Side-chain swaps in an antibody Fv against a SPOR domain-containing protein

The starting design is an antibody Fv, with a heavy chain (HC) and a light chain (LC), modelled against a SPOR domain-containing protein from a Saprospiraceae bacterium. Every structure and outcome here is computed, and none is measured.

Target: MDSNTETAVKEYNNNQLAQTMIPVYTIQFKITSDRHEMERELATFRNEYNLKPKWTQKGPYYYLKAGAYRTKLEGYADMKAISTKYPGAFYRRKVKKQLILD

Starting design: VH: QVQLQETGGGLVQPGGSMKISCVTSGFTFSENEMSWVRQSPGKGLEWVAEIDIKSDGSTTYYAPSVKGRFTVSRDDSQNMVYLQMNNLRAEDTGIYYCAQPDIDLQVLKYWGQGTTVTVSS VL: DIVLTQTPLTLPVSPGQRATISCRASQSLNSDLLLLLNWYQQKPGQPPKLLVHAVSVLASGVPARFSGSGSGTDFTLTIHPVEPEDFATYYCQQKSRGLWTFGGGTKLEIK

Co-folded model of the target and the binder:
């Protein structure tokens, strides 16, 4: 097996492994335009759930999220628990990062 | 360009069965959930069923009005989604659209042209 | 769970005027706003087409004369000025607890 072929196989395998190990879902559980409400909700969430919440901002809105999952089944218990208080909670699909291992 | 095309609609008697199909192109079908939405004459839009991707177990979801009577399925090798409709009722009459949801926006982003199902006694 | 009620059912308007279409959600569970309320436009013989998402964000290619707004359980779609191609039926939509729900539709008609 020549070195170019072996290198290509290794790169293909590394790309496949990286893709299968990158979480593709998070649970978005709340949207708010009020920064103080966002801060209170994050603190309350941290105390009530076994997950560290995050937020992102788009325009005037804060999007509150928690969890990282490769499949929806991996997050099932968390989604069920969160949906009790947040019936609008849903899986948001993360944009896969292209991880090219040099 | 995304394309969705439904086929298989027609006239059926109450209590009968019908299977409709949707062929897709222009996107990676295996990485996308698919939905069925219907529209009855004189009524508005009603979501019917949805099927998850294979890596999420191809899990199916149904509106209460059709649960137990309808079955959604997919064939990723043919880029097709299906809706098997059993024990049909007059209120199932309508135009059936397949649609591609955008789960991040929680919208139905692309819609087919629809196929008409008429349940008439 | 959530019922979306649109008013009016039929809205006659002349081209050049303002049209305001309302959508009321039956409840706002654990949120001050339903910030994923969406709007679709449907012309006769065509499927629905996404018009607005996230209450106020115009879909690609949608002209600026369309705008969405809302808070709590009350949301509006506004068209100003109304153009001849805007005569169509408009639907609001949300998803919660795995259920997609649509409003009953508002038919915008030429006066």

Numbering runs sequentially along each chain, and residues without an HC or LC label belong to the target. HC Glu33 forms salt bridges with Lys72, in a helix, and Arg93, in a strand. HC Asp52 also pairs with Lys72, while HC Asp56 hydrogen-bonds to Tyr25. In CDR-H3, HC Ile103 lies against Tyr25 and Arg93, and HC Asp104 bonds to the Arg93 backbone. LC Leu35 covers Ile31 and Tyr61, LC Leu36 and HC Gln106 meet Phe90, and LC Arg97 makes a backbone hydrogen bond with Pro87. Each variant is compared with the template, the best design so far.

Following LC Asp32→Tyr + LC Leu35→Asn, how does predicted binding compare with the template's?

Result: It is far worse. In the template's CDR-L1, LC Asp32 grazes Lys30 and LC Leu35 covers Ile31 and Tyr61. The variant cannot be placed reliably. Losing an acid near lysine could hurt, as could putting an amide on a hydrophobic patch.

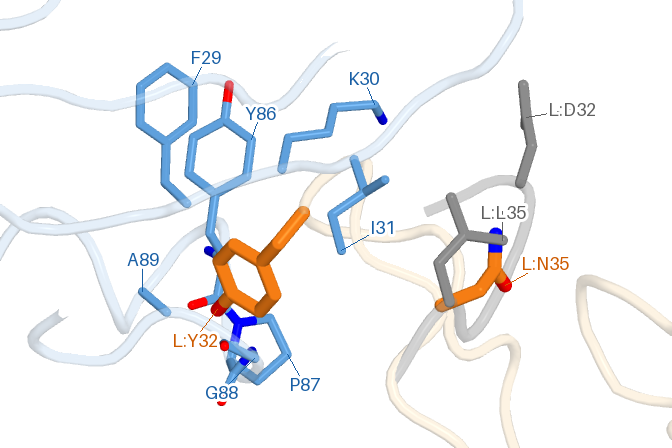
LC Asp32→Tyr + LC Leu35→Asn laid onto the earlier pose near Lys30 and Ile31, with old side chains gray, new ones orange and target residues blue. These views use one predicted model apiece and draw its polar contacts as dashes; the text goes by what most predictions agree on, which may be fewer bonds.

Will the target be bound less tightly after LC Ser31→Leu?

Result: Yes, less tightly, by prediction. This CDR-L1 serine only brushes Lys30 and Ile31, and the leucine variant has no dependable pose. Such faint contacts do little to explain the loss.

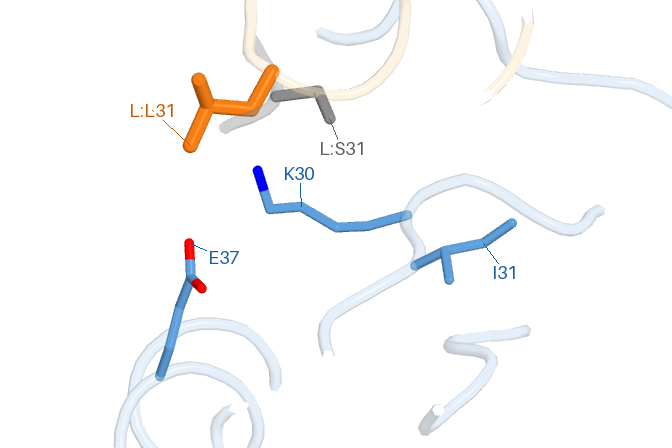
LC Ser31→Leu beside Lys30, Ile31 and Glu37.

Is LC Leu34→Ala a predicted upgrade?

Result: Yes, an upgrade, and it becomes the template. Neither side chain keeps steady contact with the target, so the benefit may come indirectly, through how CDR-L1 settles. In this template, LC Asp32 forms a salt bridge with Lys30 and LC Ser31 bonds to the Ile31 backbone.

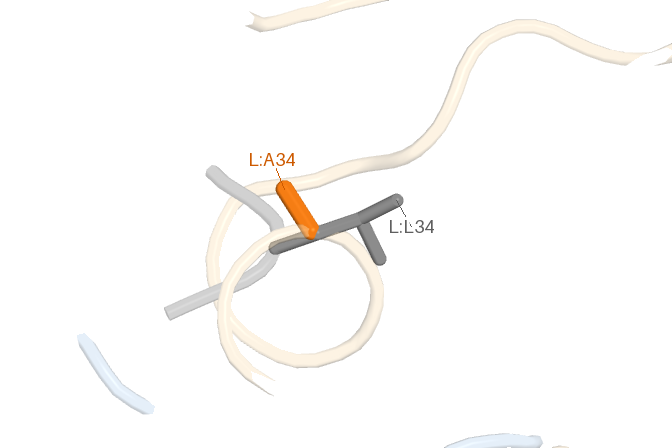
LC Leu34→Ala, with no target residue near enough to draw.

Is the LC Asp32→Gln variant expected to be a stronger binder?

Result: No, a far weaker one. The aspartate lies against Lys30 and Ile31 and pairs with the lysine's charge. Neutral glutamine cannot make that salt bridge, and the placement becomes uncertain, suggesting that the charge helps position CDR-L1.

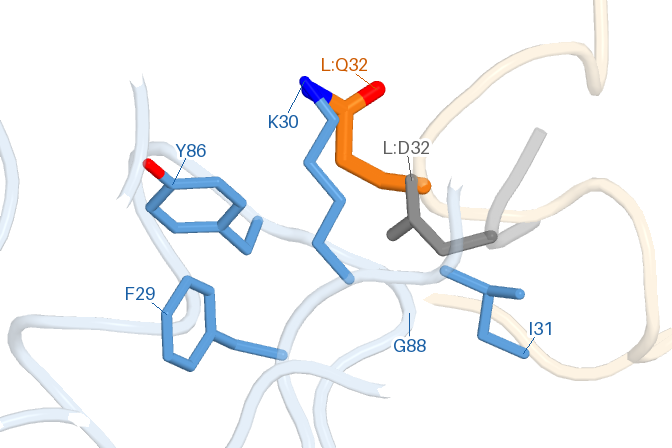
LC Asp32→Gln near Phe29, Lys30 and Ile31.

Following HC Ser55→Thr, how does modelled binding compare with the template's?

Result: It is comparable, and the template stays. Both residues just skim Thr71 from CDR-H2. Threonine keeps the hydroxyl, and its extra methyl apparently finds little to do.

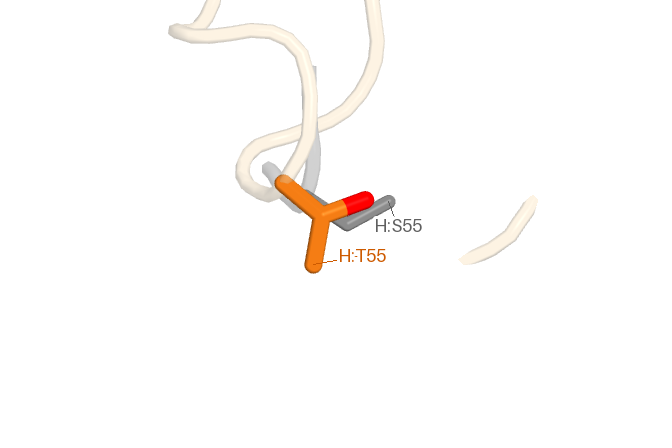
HC Ser55→Thr, with no target residue within drawing range.

Will the target be bound less tightly after HC Glu33→Asp + LC Asp32→Gln?

Result: Yes, far less tightly in the model. The original acids pair with Lys72 and Arg93 from CDR-H1 and with Lys30 from CDR-L1, whereas the variant finds no convincing placement. A shorter acid might fall short of its partners, but the LC swap is already very costly alone, so the HC swap's effect is unknown.

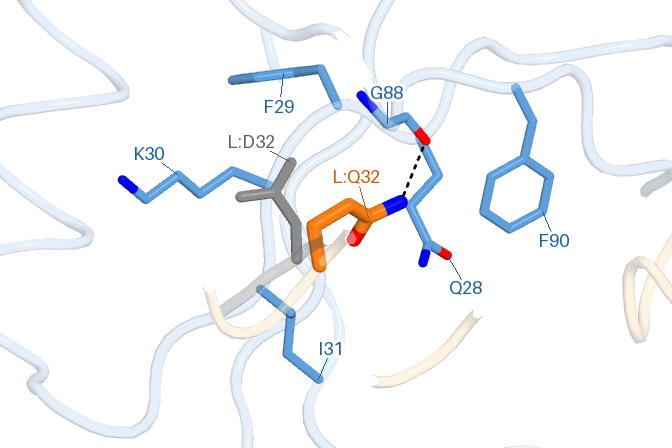
LC Asp32→Gln near Lys30, Ile31 and Phe90.

Is HC Asp104→Val + LC Leu33→Met a predicted upgrade?

Result: No, a large downgrade. HC Asp104 bonds to the Arg93 backbone, and LC Leu33 in CDR-L1 rests on Pro87. The variant's pose is unreliable. Valine's side chain cannot hydrogen-bond, which may matter, though the more flexible methionine could also contribute.

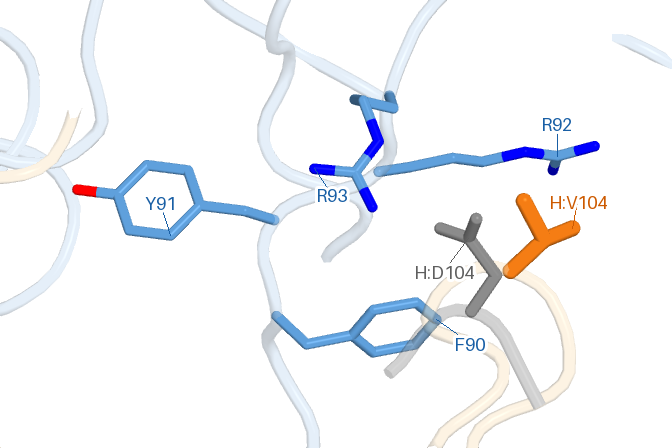
HC Asp104→Val beside Phe90, Tyr91, Arg92 and Arg93.

Is the HC Gly57→Val + LC Leu35→Ile variant expected to be a stronger binder?

Result: No, it is much weaker, with no trustworthy pose. HC Gly57 lightly touches Leu73, while LC Leu35 covers Ile31 and Tyr61. Valine might strain CDR-H2, or isoleucine's branching near the backbone might fit the patch poorly.

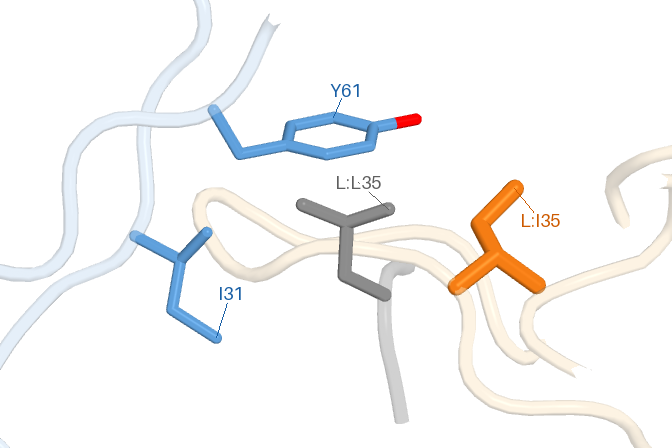
LC Leu35→Ile next to Ile31 and Tyr61.

Following HC Asp104→Asn + LC Ser31→Leu, how does predicted binding compare with the template's?

Result: It is far better, and both swaps enter the template. HC Asn104 keeps the bond to the Arg93 backbone, bonds to Arg92 through its own backbone, and lies against both arginines. LC Leu31 trades serine's hydrogen bond with Ile31 for close packing against Ile31, Thr32 and Tyr61. An amide can both donate and accept hydrogen bonds, and leucine suits a largely nonpolar patch. Yet the same leucine fared worse alone in the starting design, so its value may depend on LC Ala34 or HC Asn104. Neither swap can take sole credit.

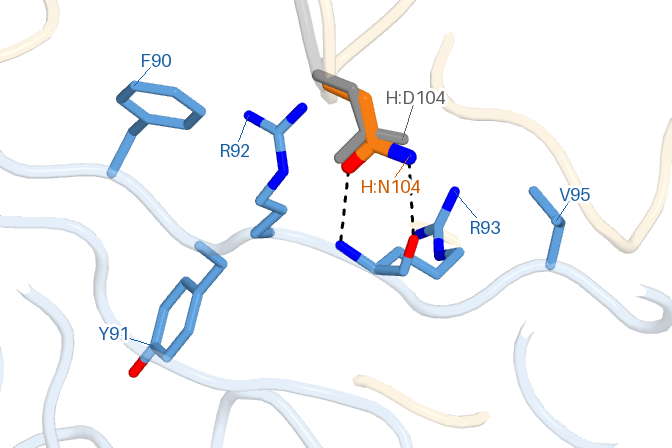
HC Asp104→Asn alongside Arg92, Arg93 and Val95.

Will the target be bound less tightly after HC Asn104→Gly + LC Leu33→Phe?

Result: Yes, far less tightly, by prediction, and the pose is doubtful. Glycine removes the side chain lying along Arg92 and Arg93 and may loosen CDR-H3. Phenylalanine may be too bulky where LC Leu33 meets Pro87 and Gly88. Either could account for the loss.

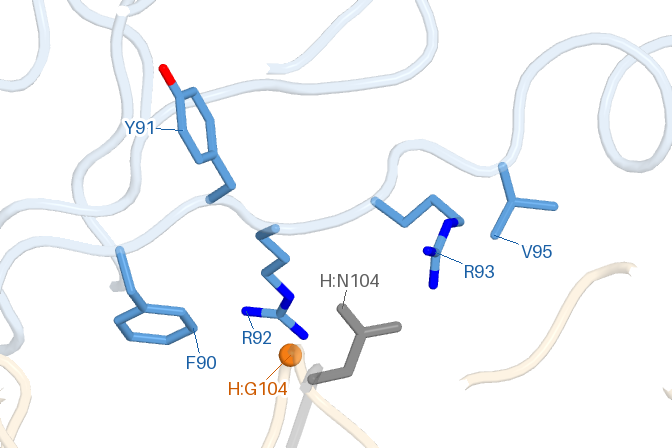
HC Asn104→Gly near Tyr91, Arg92 and Arg93.

Is HC Lys54→Met + HC Asn104→Lys a predicted upgrade?

Result: No, a steep downgrade. HC position 54, in CDR-H2, has no lasting target contact either way. HC Lys104 loses asparagine's hydrogen bonds and only grazes Phe90 and Arg92. Elsewhere, HC Asp56 gains contact with Thr71 and LC Leu35 leaves Tyr61. A long cation probably suits neighbouring arginines poorly, though the methionine's share is unknown.

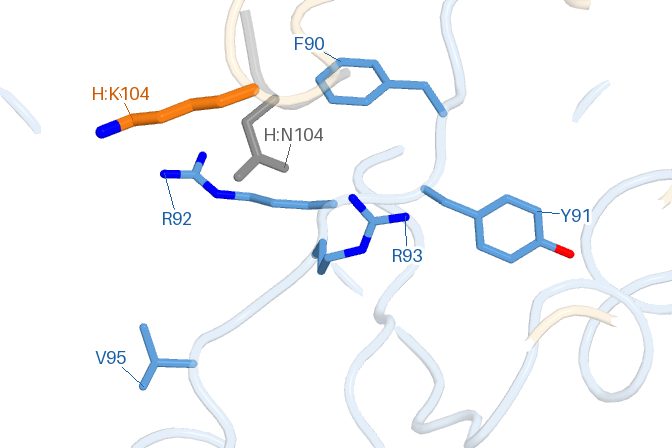
HC Asn104→Lys near Phe90, Arg92 and Arg93.

Is the HC Ile53→Glu variant expected to be a stronger binder?

Result: No, a far weaker one. In CDR-H2, isoleucine only brushes Tyr25 and Arg93, whereas glutamate hydrogen-bonds to Tyr25 and forms a salt bridge with Arg93. These added contacts do not explain the loss. Another charge among the nearby HC acids may cost more than it returns.

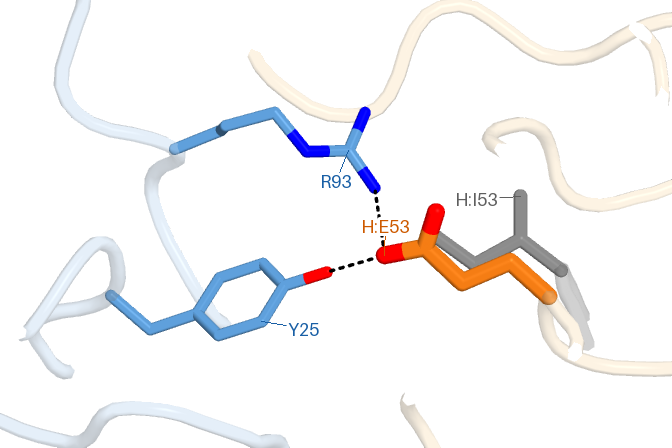
HC Ile53→Glu with Tyr25 and Arg93.

Following HC Asp56→Leu, how does modelled binding compare with the template's?

Result: It is far worse. This CDR-H2 aspartate hydrogen-bonds to Tyr25 and the Lys72 backbone. Leucine lies against Val24 and Tyr25 but makes neither bond. HC Asp52 picks up a bond to Tyr25, apparently without making up the difference, so the site seems to need a hydrogen-bond acceptor.

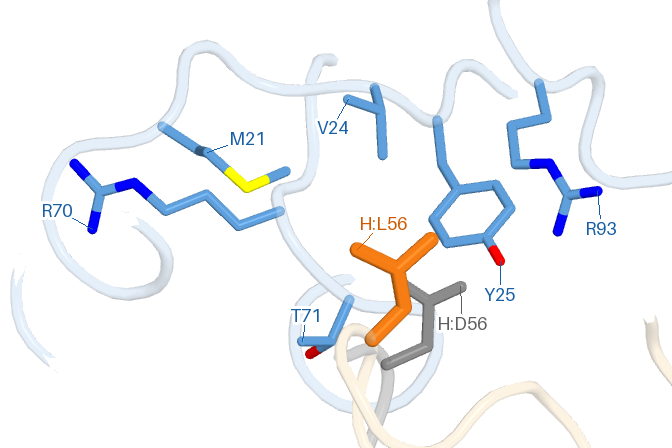
HC Asp56→Leu near Val24, Tyr25 and Thr71, with the old binder laid onto the new pose.

Will the target be bound less tightly after HC Asp52→Leu?

Result: Yes, less tightly in the model. From CDR-H2, the aspartate sits against Lys72 and forms a salt bridge, while leucine hardly reaches it. Losing the charge pair is the likely cause. The drop is milder than at HC position 56, perhaps because HC Glu33 also pairs with Lys72.

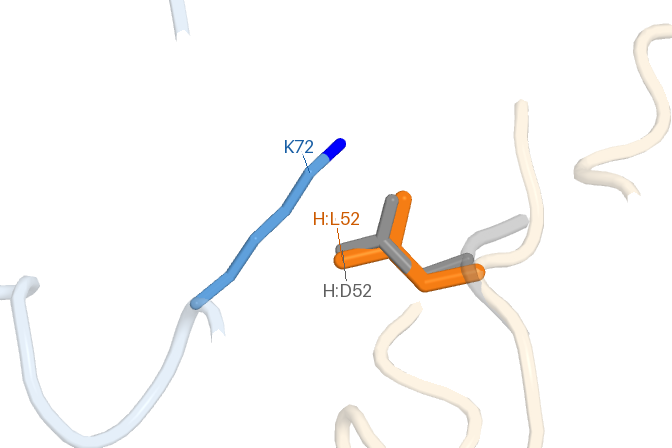
HC Asp52→Leu facing Lys72.

Is LC Leu35→Phe + LC Ser96→Gln a predicted upgrade?

Result: Yes, an upgrade, and both swaps carry forward. LC Phe35 keeps leucine's contacts with Ile31 and Tyr61 while offering a broader, aromatic face. In CDR-L3, LC Gln96 rests against Pro87, which serine only skims. LC Leu36 also regains contact with Phe90. Fuller packing plausibly explains the gain, but the swaps cannot be judged separately.

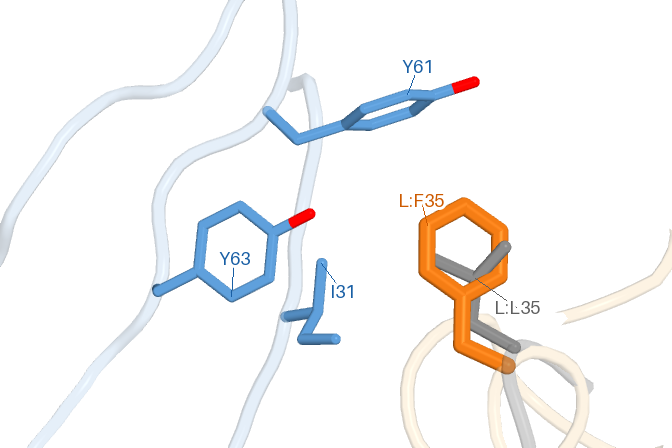
LC Leu35→Phe beside Ile31, Tyr61 and Tyr63.

Is the HC Ile53→Leu + HC Asn104→Pro variant expected to be a stronger binder?

Result: No, it is far weaker and has no credible placement. HC Ile53 makes only light contact with Tyr25 and Arg93, while HC Asn104 bonds to Arg92 and Arg93. Proline lacks both a polar side chain and a backbone NH, making it the likelier cause, although leucine is untested alone.

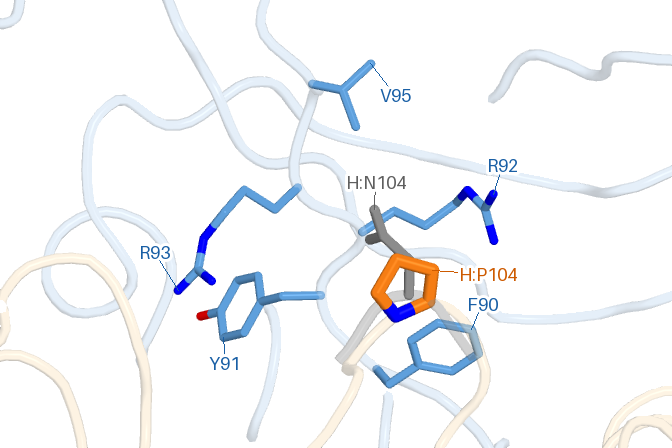
HC Asn104→Pro laid onto the earlier pose near Arg92 and Arg93.

Following LC Leu31→Thr + LC Leu33→Pro, how does predicted binding compare with the template's?

Result: It is worse. Threonine merely brushes Phe29, Lys30 and Ile31, giving up leucine's hold on Ile31, Thr32 and Tyr61. Proline loses steady contact with Pro87. LC Asp32 also loses its Lys30 salt bridge, and HC Glu31 its backbone bond to Arg93. Together the swaps seem to unseat CDR-L1.

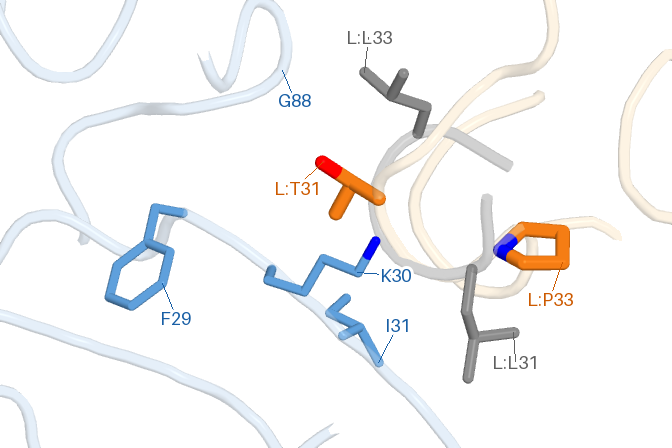
LC Leu31→Thr + LC Leu33→Pro near Phe29, Lys30, Ile31 and Gly88, with the old binder laid onto the new pose.

The best design carries HC Asp104→Asn + LC Ser31→Leu + LC Leu34→Ala + LC Leu35→Phe + LC Ser96→Gln. It is predicted to bind far better than the starting design, with a confidently modelled interface.

Final design: VH: QVQLQETGGGLVQPGGSMKISCVTSGFTFSENEMSWVRQSPGKGLEWVAEIDIKSDGSTTYYAPSVKGRFTVSRDDSQNMVYLQMNNLRAEDTGIYYCAQPDINLQVLKYWGQGTTVTVSS VL: DIVLTQTPLTLPVSPGQRATISCRASQSLNLDLAFLLNWYQQKPGQPPKLLVHAVSVLASGVPARFSGSGSGTDFTLTIHPVEPEDFATYYCQQKQRGLWTFGGGTKLEIK

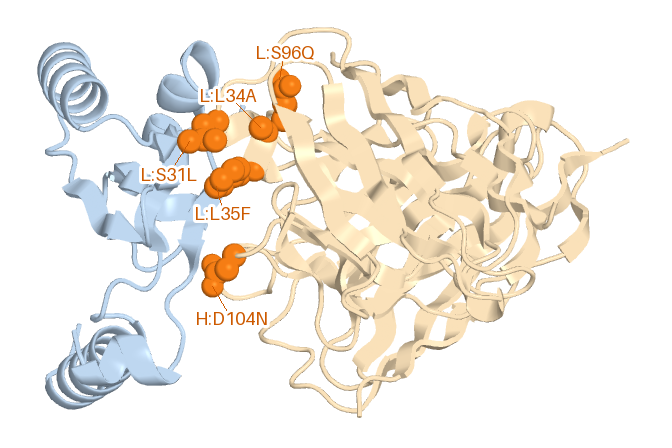
The whole final complex, with the target pale blue, the binder pale orange and side chains that differ from the start as orange spheres.

For this target, the predictions favor well-placed acids: HC Glu33 and HC Asp52 at Lys72, with the glutamate also reaching Arg93, HC Asp56 bonding to Tyr25 and the Lys72 backbone, and LC Asp32 at Lys30. Along Arg92 and Arg93, they favor a compact polar side chain at HC position 104, with asparagine in the best design.

They also favor hydrophobic cover, with LC Leu31 and LC Phe35 over Ile31 and Tyr61, and LC Leu36 joining HC Gln106 at Phe90. Pro87 is met by LC Leu33, LC Gln96 and LC Arg97. Small LC Ala34 is preferred to leucine despite making no steady contact.

The clearest swaps to avoid are those that neutralize LC Asp32, HC Asp52 or HC Asp56, or add glutamate at HC position 53. Valine, glycine, lysine and proline at HC position 104, and replacements for LC Leu33, also look risky, though each is seen only alongside another swap.